# Mutating a minibinder against Clostridium acetobutylicum CA_C1420

The binder covers a mixed surface on the AMMECR1 domain of protein CA_C1420 from Clostridium acetobutylicum: a glutamate-rich helix, strands bearing hydrophobic and charged side chains, and the loops around them. Every structure and binding outcome here is computed, and none is measured.

Target sequence: QEKDPYVKLARESLTQYLTTGEAIEEIPDYVTEEMRDLKRGVFVSLKKFGDLRGCIGTIFPVTDNIAEEIIRNAIEAGLNDPRFYEVGKDELVDIDFSVDVLDEPESATREELDPKKYGVIVTHGRKKGLLLPNLEGVNTVEEQLEIALEKADIDSHEDYTIEKFMVTRHKES

Starting binder, 64 residues: RRRRFELLLRLIRAFLARLRRNGIPASIRVDGDDITLRINGRRFTRSDLIFFPFRDNHYIPPER

The predicted pose of the binder on its target:
């Protein structure tokens, strides 16, 4: 059975930390060139029997590449999500891992948007607002942009630019 | 415009409802244009929401 290297790395990271107290330092051979070369935001999600058990991530990366971002955020999701007690080593067999990777944003027009497929970033000067794709209750481009503008505190009289991005989810099994 | 604010509140309430379905205490207080969230006893303000993703179960911790 071939495992997706994104989720394989996430599981190995948390497992090693829980068993040894140390994070992975040497990047495993199965890690792809993309994971070593690209710098992206990453979320690691942990579910236990279908319910949320932990989820920590970064929108803007804080490490050098996707592999290191996964390694970091897997440990954070397991140990440092304030909504949950720390994950125990004995729980790992019951946990499903997923990894979301945020693509680099690109300039977009309103006509190029799709609230289910693309997240958006709206910008006016220093004001920025971001909204992820496929949010419950956000069904139209107008709704997506209006919420992002409200989050950014961008006034109705202010011009703004739009960027779009995709989120790619990697799941176990 | 008040419509934008109501759309934002609808998004926030949907997110909090999902947290509550997963057993996580979550509430909101609205005072004029001010918003305060409490999630598992932790307080978040409107300015904290700029990078708050709302999608599913995502949570971005405060800076370490």
């Amino acid at each position: 059975q071939e495992k997706d290297p994104y989720v394989k790395l996430a599981r190995e990271s948390l497992t090693q930390y829980l068993t040894t107290g140390e994070a992975i330092e040497e990047i495993p051979d199965y890690v792809t060139e993309e994971m070593r070369d690209l710098k992206r935001g990453v979320f690691v999600s942990l579910k236990k029997f279908g319910d949320l058990r932990g989820c920590i991530g970064t929108i803007f990366p804080v490490t050098d590449n996707i592999a290191e971002e996964i390694i970091r955020n897997a440990i954070e999701a397991g140990l440092n999500d304030p909504r949950f007690y720390e994950v125990g080593k004995d729980e790992l067999v019951d946990i499903d891992f997923s990894v979301d990777v945020l693509d680099e944003p690109e300039s977009a027009t309103r006509e190029e948007l799709d609230p289910k497929k693309y997240g958006v970033i709206v910008t006016h000067g220093r004001k920025k607002g971001l909204l992820l794709p496929n949010l419950e209750g956000v069904n139209t481009v107008e709704e997506q942009l209006e919420i992002a503008l409200e989050k950014a505190d961008i006034d109705s009289h202010e011009d703004y630019t739009i960027e779009k991005f995709m989120v790619t989810r990697h799941k176990e099994s | 415009r008040r419509r934008r604010f109501e759309l934002l509140l609808r998004l926030i309430r949907a997110f909090l409802a999902r947290l509550r379905r997963n057993g996580i205490p979550a509430s909101i207080r609205v005072d004029g244009d001010d918003i305060t969230l409490r999630i598992n006893g932790r307080r978040f303000t409107r300015s904290d929401l700029i990078f708050f993703p709302f999608r599913d179960n995502h949570y971005i911790p405060p800076e370490r």

The binder's first helix lies along target residues E143, E146, I147 and E150. Its middle meets the target loop at P82 and R83, and its long closing loop crosses the target's F43, I56 and L132. Throughout, names such as E143 denote target residues, while binder residues are identified by position. Each trial alters the working design, the best binder so far.

1. The mutations are N to Q at position 22, which grazes D51 and L52, and N to D at position 57, which touches L52 and hydrogen-bonds through its backbone to R83. Computed against the starting binder, the pair is flat for binding and is not kept. The pose shifts and both new residues make hydrogen bonds, but the aspartate sits near the like-charged D51, possibly offsetting them.

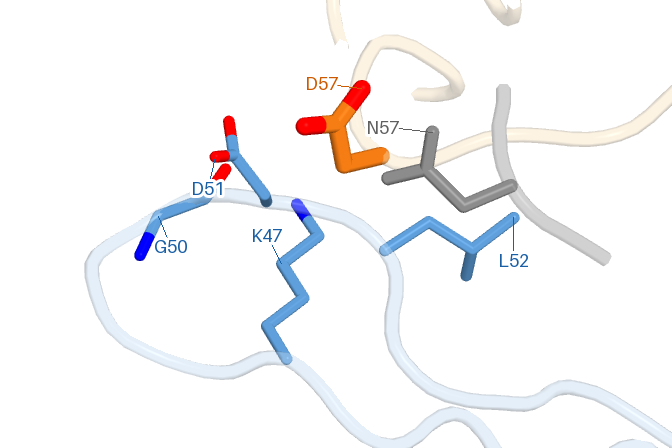
N to D at position 57 near K47, D51 and L52, with the old side chain gray, the new one orange and target residues blue. Only one of the repeated predictions is pictured each time, with dashes for its possible hydrogen bonds; the discussion ignores those that don't recur across predictions.

2. N to Q at position 22, beside D51 and L52, now accompanies H to R at position 58, which rests on F43 and C55. With both introduced, the predicted complex is about as tight as before. In a shifted pose, the arginine pairs with E76 but approaches R72, so attraction and repulsion may cancel.

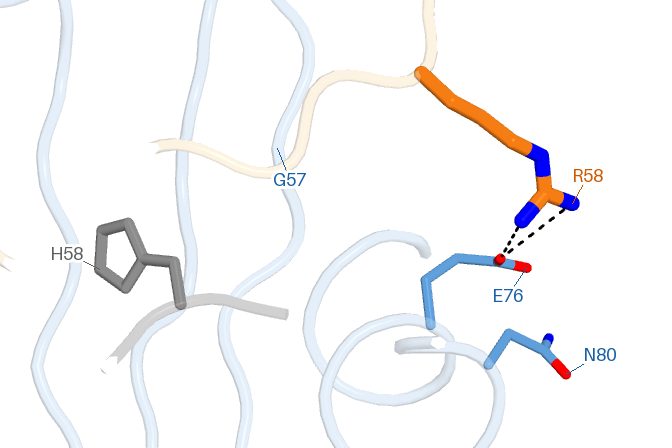
H to R at position 58, with target G57, E76 and N80.

3. This trial combines R to K at position 10, which bonds to G137 and E143; F to D at position 54, which leans on K151; and R to K at position 64, near R72. The predicted outcome, relative to the working design, is a loss. Neither lysine holds the target firmly, and the aspartate touches L132 instead of K151. Losing either the bonds at position 10 or the aromatic packing could be responsible.

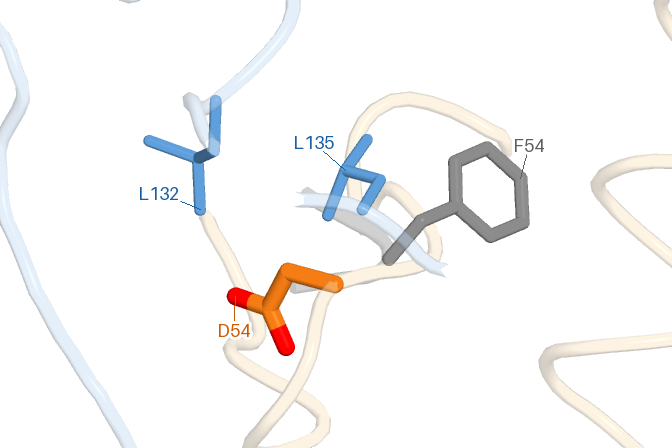
F to D at position 54, with target L132 and L135.

4. N to D at position 57, which contacts L52 and R83, comes with Y to F at position 59, which lies against I56 and P82. This variant's modelled affinity is higher, and it becomes the working design. The aspartate forms a salt bridge with R169 and a backbone hydrogen bond to S45, while the phenylalanine meets P82 and R83. The charge pair plausibly helps, though this trial cannot separate the mutations.

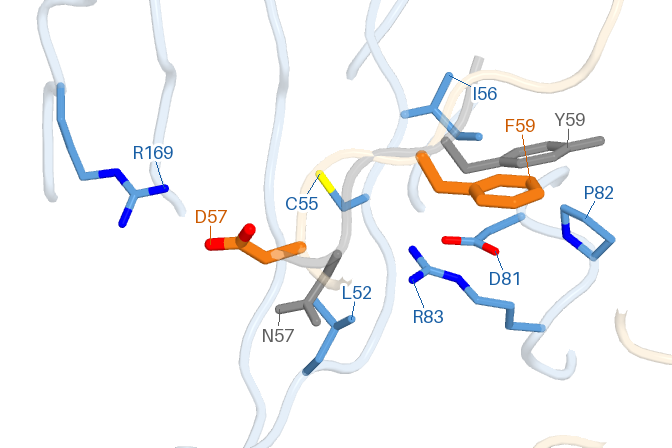
Y to F at position 59 and N to D at position 57, with target I56, P82, R83 and R169.

5. The mutations are R to M at position 4, which bonds to E146 and the I154 backbone; I to Y at position 24, which touches R83; and N to D at position 40, which hydrogen-bonds to the P82 backbone. Here is the prediction: binding is down. Methionine preserves the packing but neither polar bond, and the aspartate lets go of P82. These losses may outweigh the tyrosine's new contacts with L52 and F84.

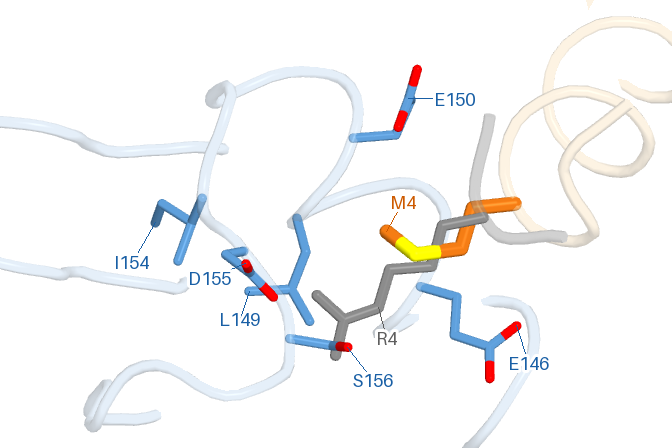
R to M at position 4, with target E146, L149, E150 and I154.

6. I to W at position 50 replaces a residue that only brushes K128, L130 and K151. Computed against the working design, it is negative for binding. Tryptophan spreads over I59, F60 and K128 through L130, but the binder's helix loses contacts with E143 and E146. Accommodating the large ring may cost more elsewhere than it earns locally.

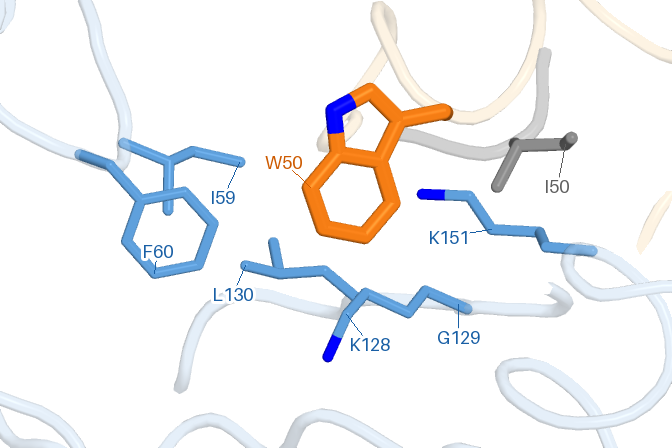
I to W at position 50, with target I59, F60, K128 and L130.

7. R to E at position 18 reverses the charge of a residue paired with E136. When it is introduced, the modelled complex is weaker. The glutamate finds no lasting partner, which suggests that the salt bridge to this acidic loop matters.

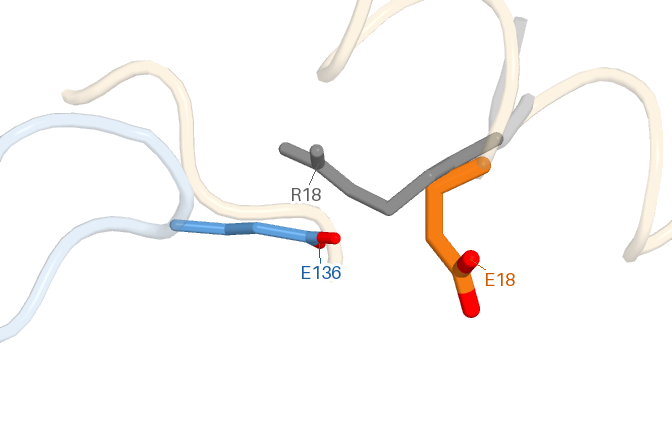
R to E at position 18, with target E136.

8. R to K at position 4, which bonds to E146 and I154, accompanies F to Q at position 59, which rests on P82 and R83. The expected result for binding is a loss. Both replacements still pack against the target, but lysine makes neither of the arginine's bonds. Positive charge alone may not substitute for the guanidinium group, although removing the aromatic ring could also contribute.

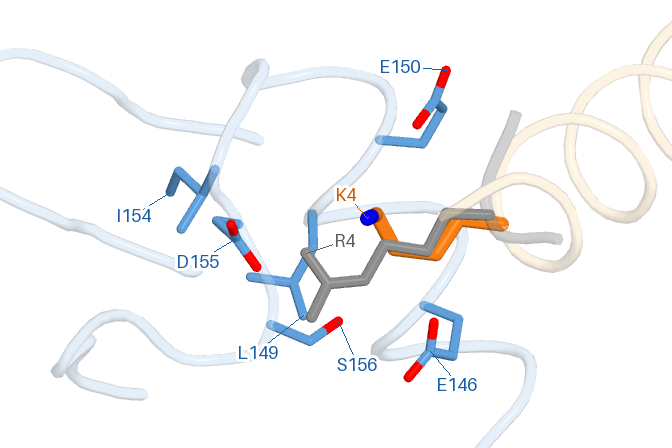
R to K at position 4, with target E146, L149, E150 and I154.

9. R to L at position 10 changes the residue linking the G137 backbone and E143. Predicted affinity is probably lower than that of the working design. Leucine makes no stable contact, as might be expected of a shorter, nonpolar side chain facing polar partners.

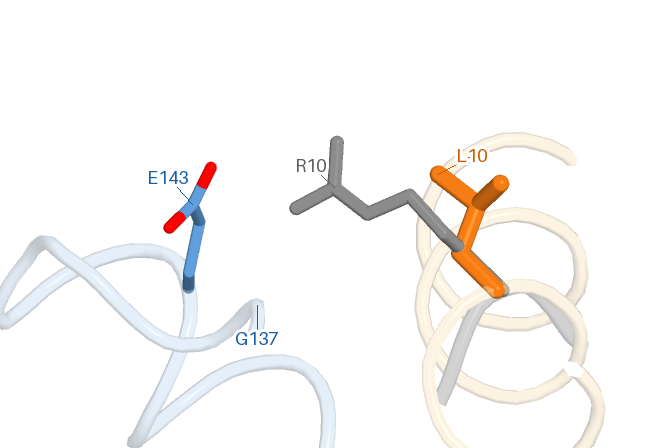
R to L at position 10, with target G137 and E143.

10. F to Y at position 59 restores a hydroxyl to the ring touching P82 and R83. The computed call is that binding is flat, so phenylalanine stays. Tyrosine touches the same two residues. Since the rings seem interchangeable here, the aspartate at position 57 is the likelier source of the gain in trial 4, even though it brought none alongside the glutamine of trial 1.

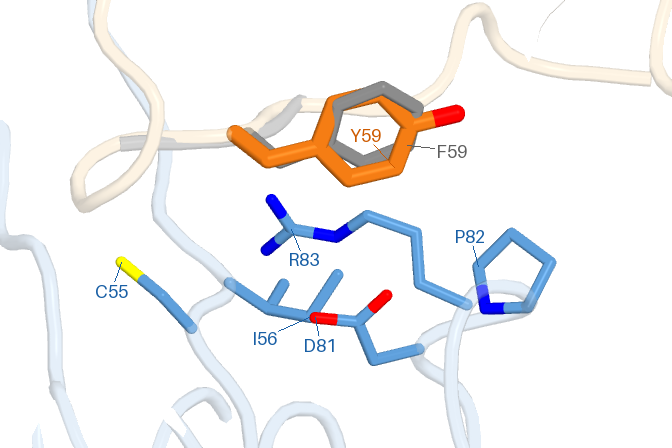
F to Y at position 59, with target I56, P82 and R83.

11. H to E at position 58 replaces a residue that contacts F43 and L132 and hydrogen-bonds to D100. Computed against the working design, it is neutral for binding and is not kept. Glutamate forms salt bridges with K47 and R169 and settles against L52 and C55, apparently trading one set of interactions for another of similar worth.

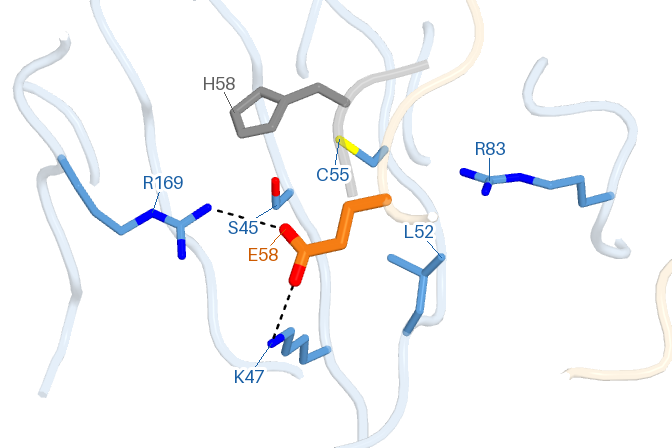
H to E at position 58, with target K47, L52, C55 and R169.

12. D to P at position 57, which bonds to S45 and R169, joins P to A at position 61, which sits on I56. With these introduced, the predicted complex is weaker. Alanine still reaches I56, whereas the new proline touches only L52. Proline has neither a charge nor a backbone NH, making position 57 the more likely cause.

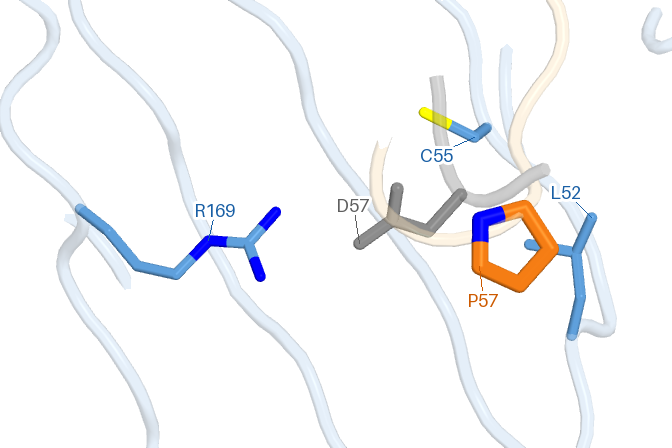
D to P at position 57, with target L52, C55 and R169.

13. The mutations are L to V at position 7, nestled among E143, E146 and I147, and R to K at position 18, paired with E136. The variant's computed affinity is lower. The pose shifts, valine misses E146, and lysine has no persistent contact. Both side chains are shorter than those they replace, so reach may matter along this helix.

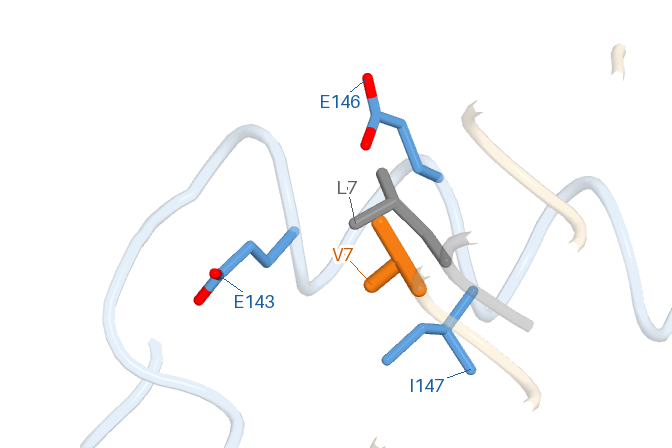
L to V at position 7, with target E143, E146 and I147.

14. R to K at position 42, which touches P82, comes with H to R at position 58, which contacts F43, D100 and L132. The prediction is that binding is down. Lysine keeps P82, and arginine pairs with D100 but lies close to R169. That repulsion may hurt, particularly now that R169 partners the aspartate at position 57, which was absent in trial 2.

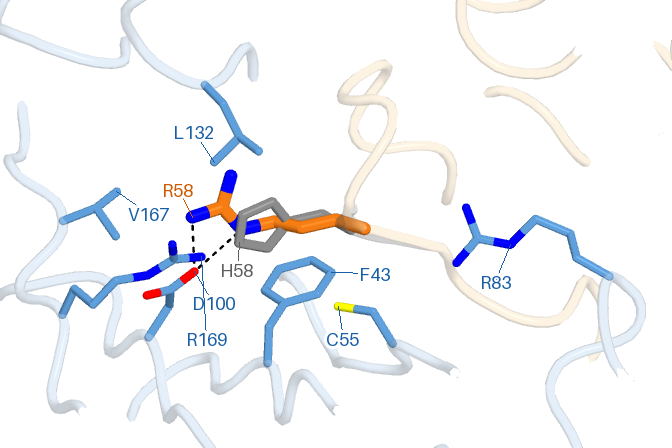
H to R at position 58, with target F43, C55, D100 and R169.

15. This trial combines P to S at position 53, on L132; R to D at position 55, on L132 and L135 and near R169; and F to Y at position 59, on P82 and R83. Relative to the working design, the modelled outcome is a loss. Positions 53 and 55 keep their packing, and the tyrosine gains backbone bonds with C55 and G57, so local contacts do not explain the result. Farther away, the binder's helix loses salt bridges to E143 and E146.

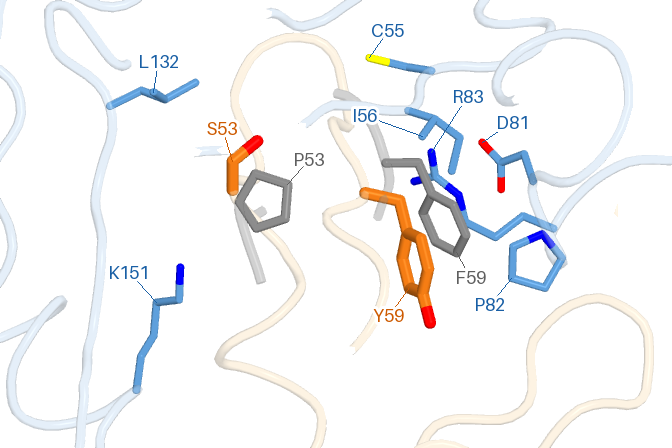
F to Y at position 59 and P to S at position 53, with target C55, I56, P82 and L132.

16. A to L at position 14 enlarges a helix residue with no regular target contact. When it is introduced, the predicted complex is tighter, and the mutation is carried forward. Leucine lies against E136, and no contact elsewhere is lost. It probably fills unused space beside the salt bridge made by position 18.

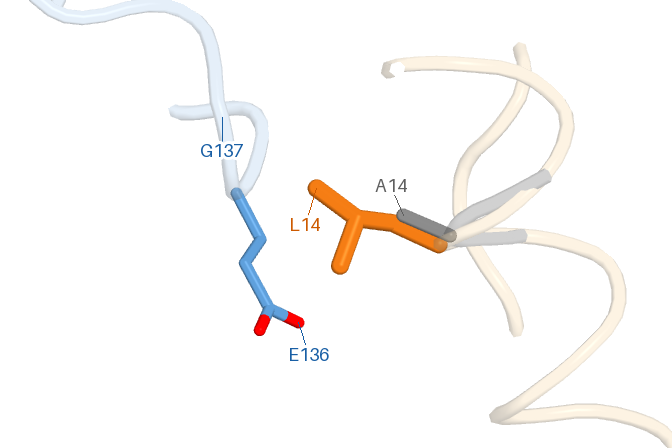
A to L at position 14, with target E136 and G137.

17. The mutations are L to I at position 37, which has no steady target partner; I to P at position 50, which skims K128 and K151; and P to A at position 61, which rests on I56. The computed binding outcome is a gain, and all three enter the working design. Position 50 now forms a backbone-to-backbone hydrogen bond with L130, while position 37 remains unengaged and the alanine only grazes I56. Proline may hold the loop in a shape that presents its carbonyl, though its effect is not isolated.

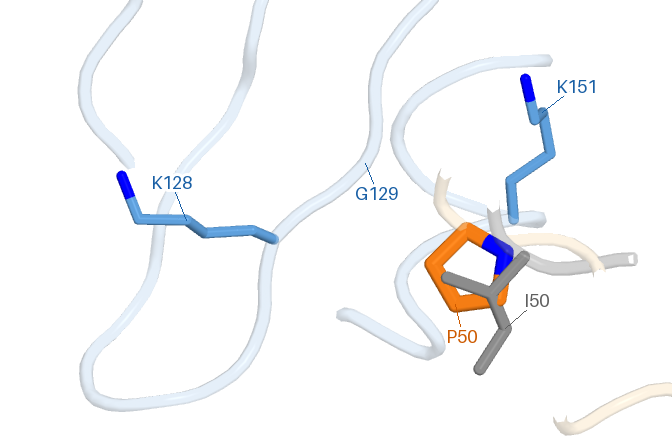
I to P at position 50, with target K128, G129 and K151.

18. P to I at position 50, bonded to L130, accompanies F to Y at position 59, which contacts G57, P82 and R83. Predicted affinity is far lower than that of the working design. The backbone bonds to L130 and G57 both disappear. Because tyrosine alone was neutral in trial 10, removing the proline is the likelier cause.

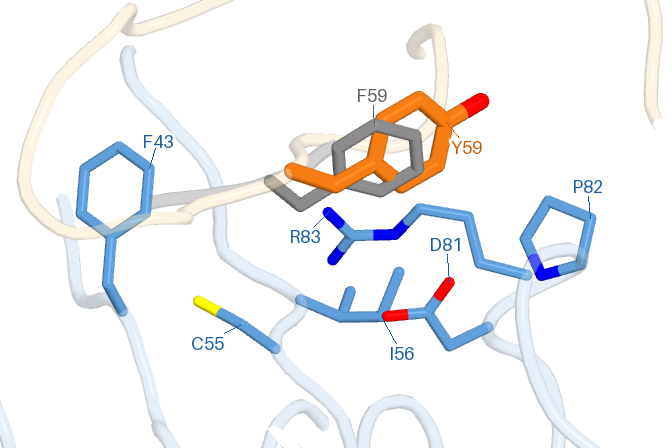
F to Y at position 59, with target I56, P82 and R83.

19. The mutations are L to R at position 14, against E136; P to R at position 50, bonded to L130; and F to Y at position 59, which contacts G57, P82 and R83. Here the prediction is that binding is sharply down. The pose shifts: position 14 still touches E136, but position 50 only brushes K151 and the tyrosine moves to N134. This again fits a role for proline in setting the loop, although the other mutations may contribute.

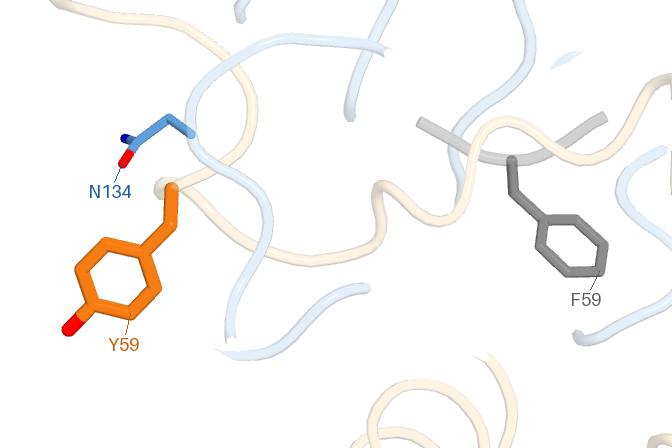
F to Y at position 59, with target N134.

The best design overall comes from trial 17 and is predicted to bind far better than the start. It carries A to L at position 14, L to I at position 37, I to P at position 50, N to D at position 57, Y to F at position 59 and P to A at position 61.

Final binder: RRRRFELLLRLIRLFLARLRRNGIPASIRVDGDDITIRINGRRFTRSDLPFFPFRDDHFIAPER

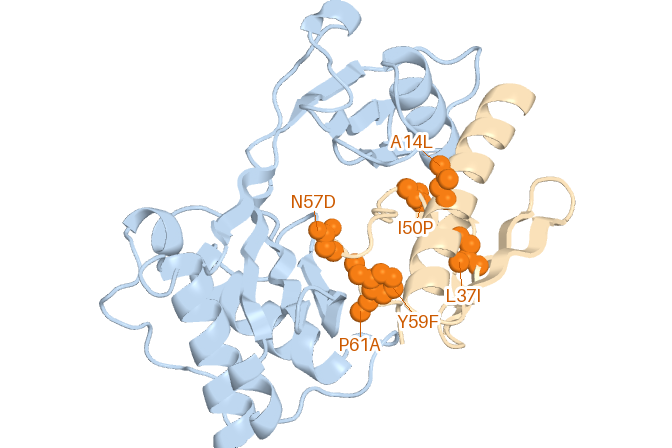
The whole final complex, with the target pale blue, the binder pale orange and side chains that differ from the start as orange spheres.

Against the target's acidic helix and neighboring loop, the predictions favor a binder helix that mixes arginines with leucines. Arginines at positions 4, 18 and probably 10 pair with E146, E136 and E143 respectively, while leucines at positions 7 and 14 supply packing. In the binder's closing loop, they favor proline at position 50 beside L130, aspartate at position 57 facing R169, and an aromatic ring at position 59 against P82 and R83. Position 58 accepts histidine or glutamate.

The predictions disfavor an acid at position 18 and tryptophan at position 50. On the less direct evidence of combined mutations, they also disfavor lysine in place of those helix arginines, proline at position 57 and arginine at position 58 when it lies near R169. Above all, they favor added contacts that leave the existing salt bridges and backbone hydrogen bonds at these positions intact.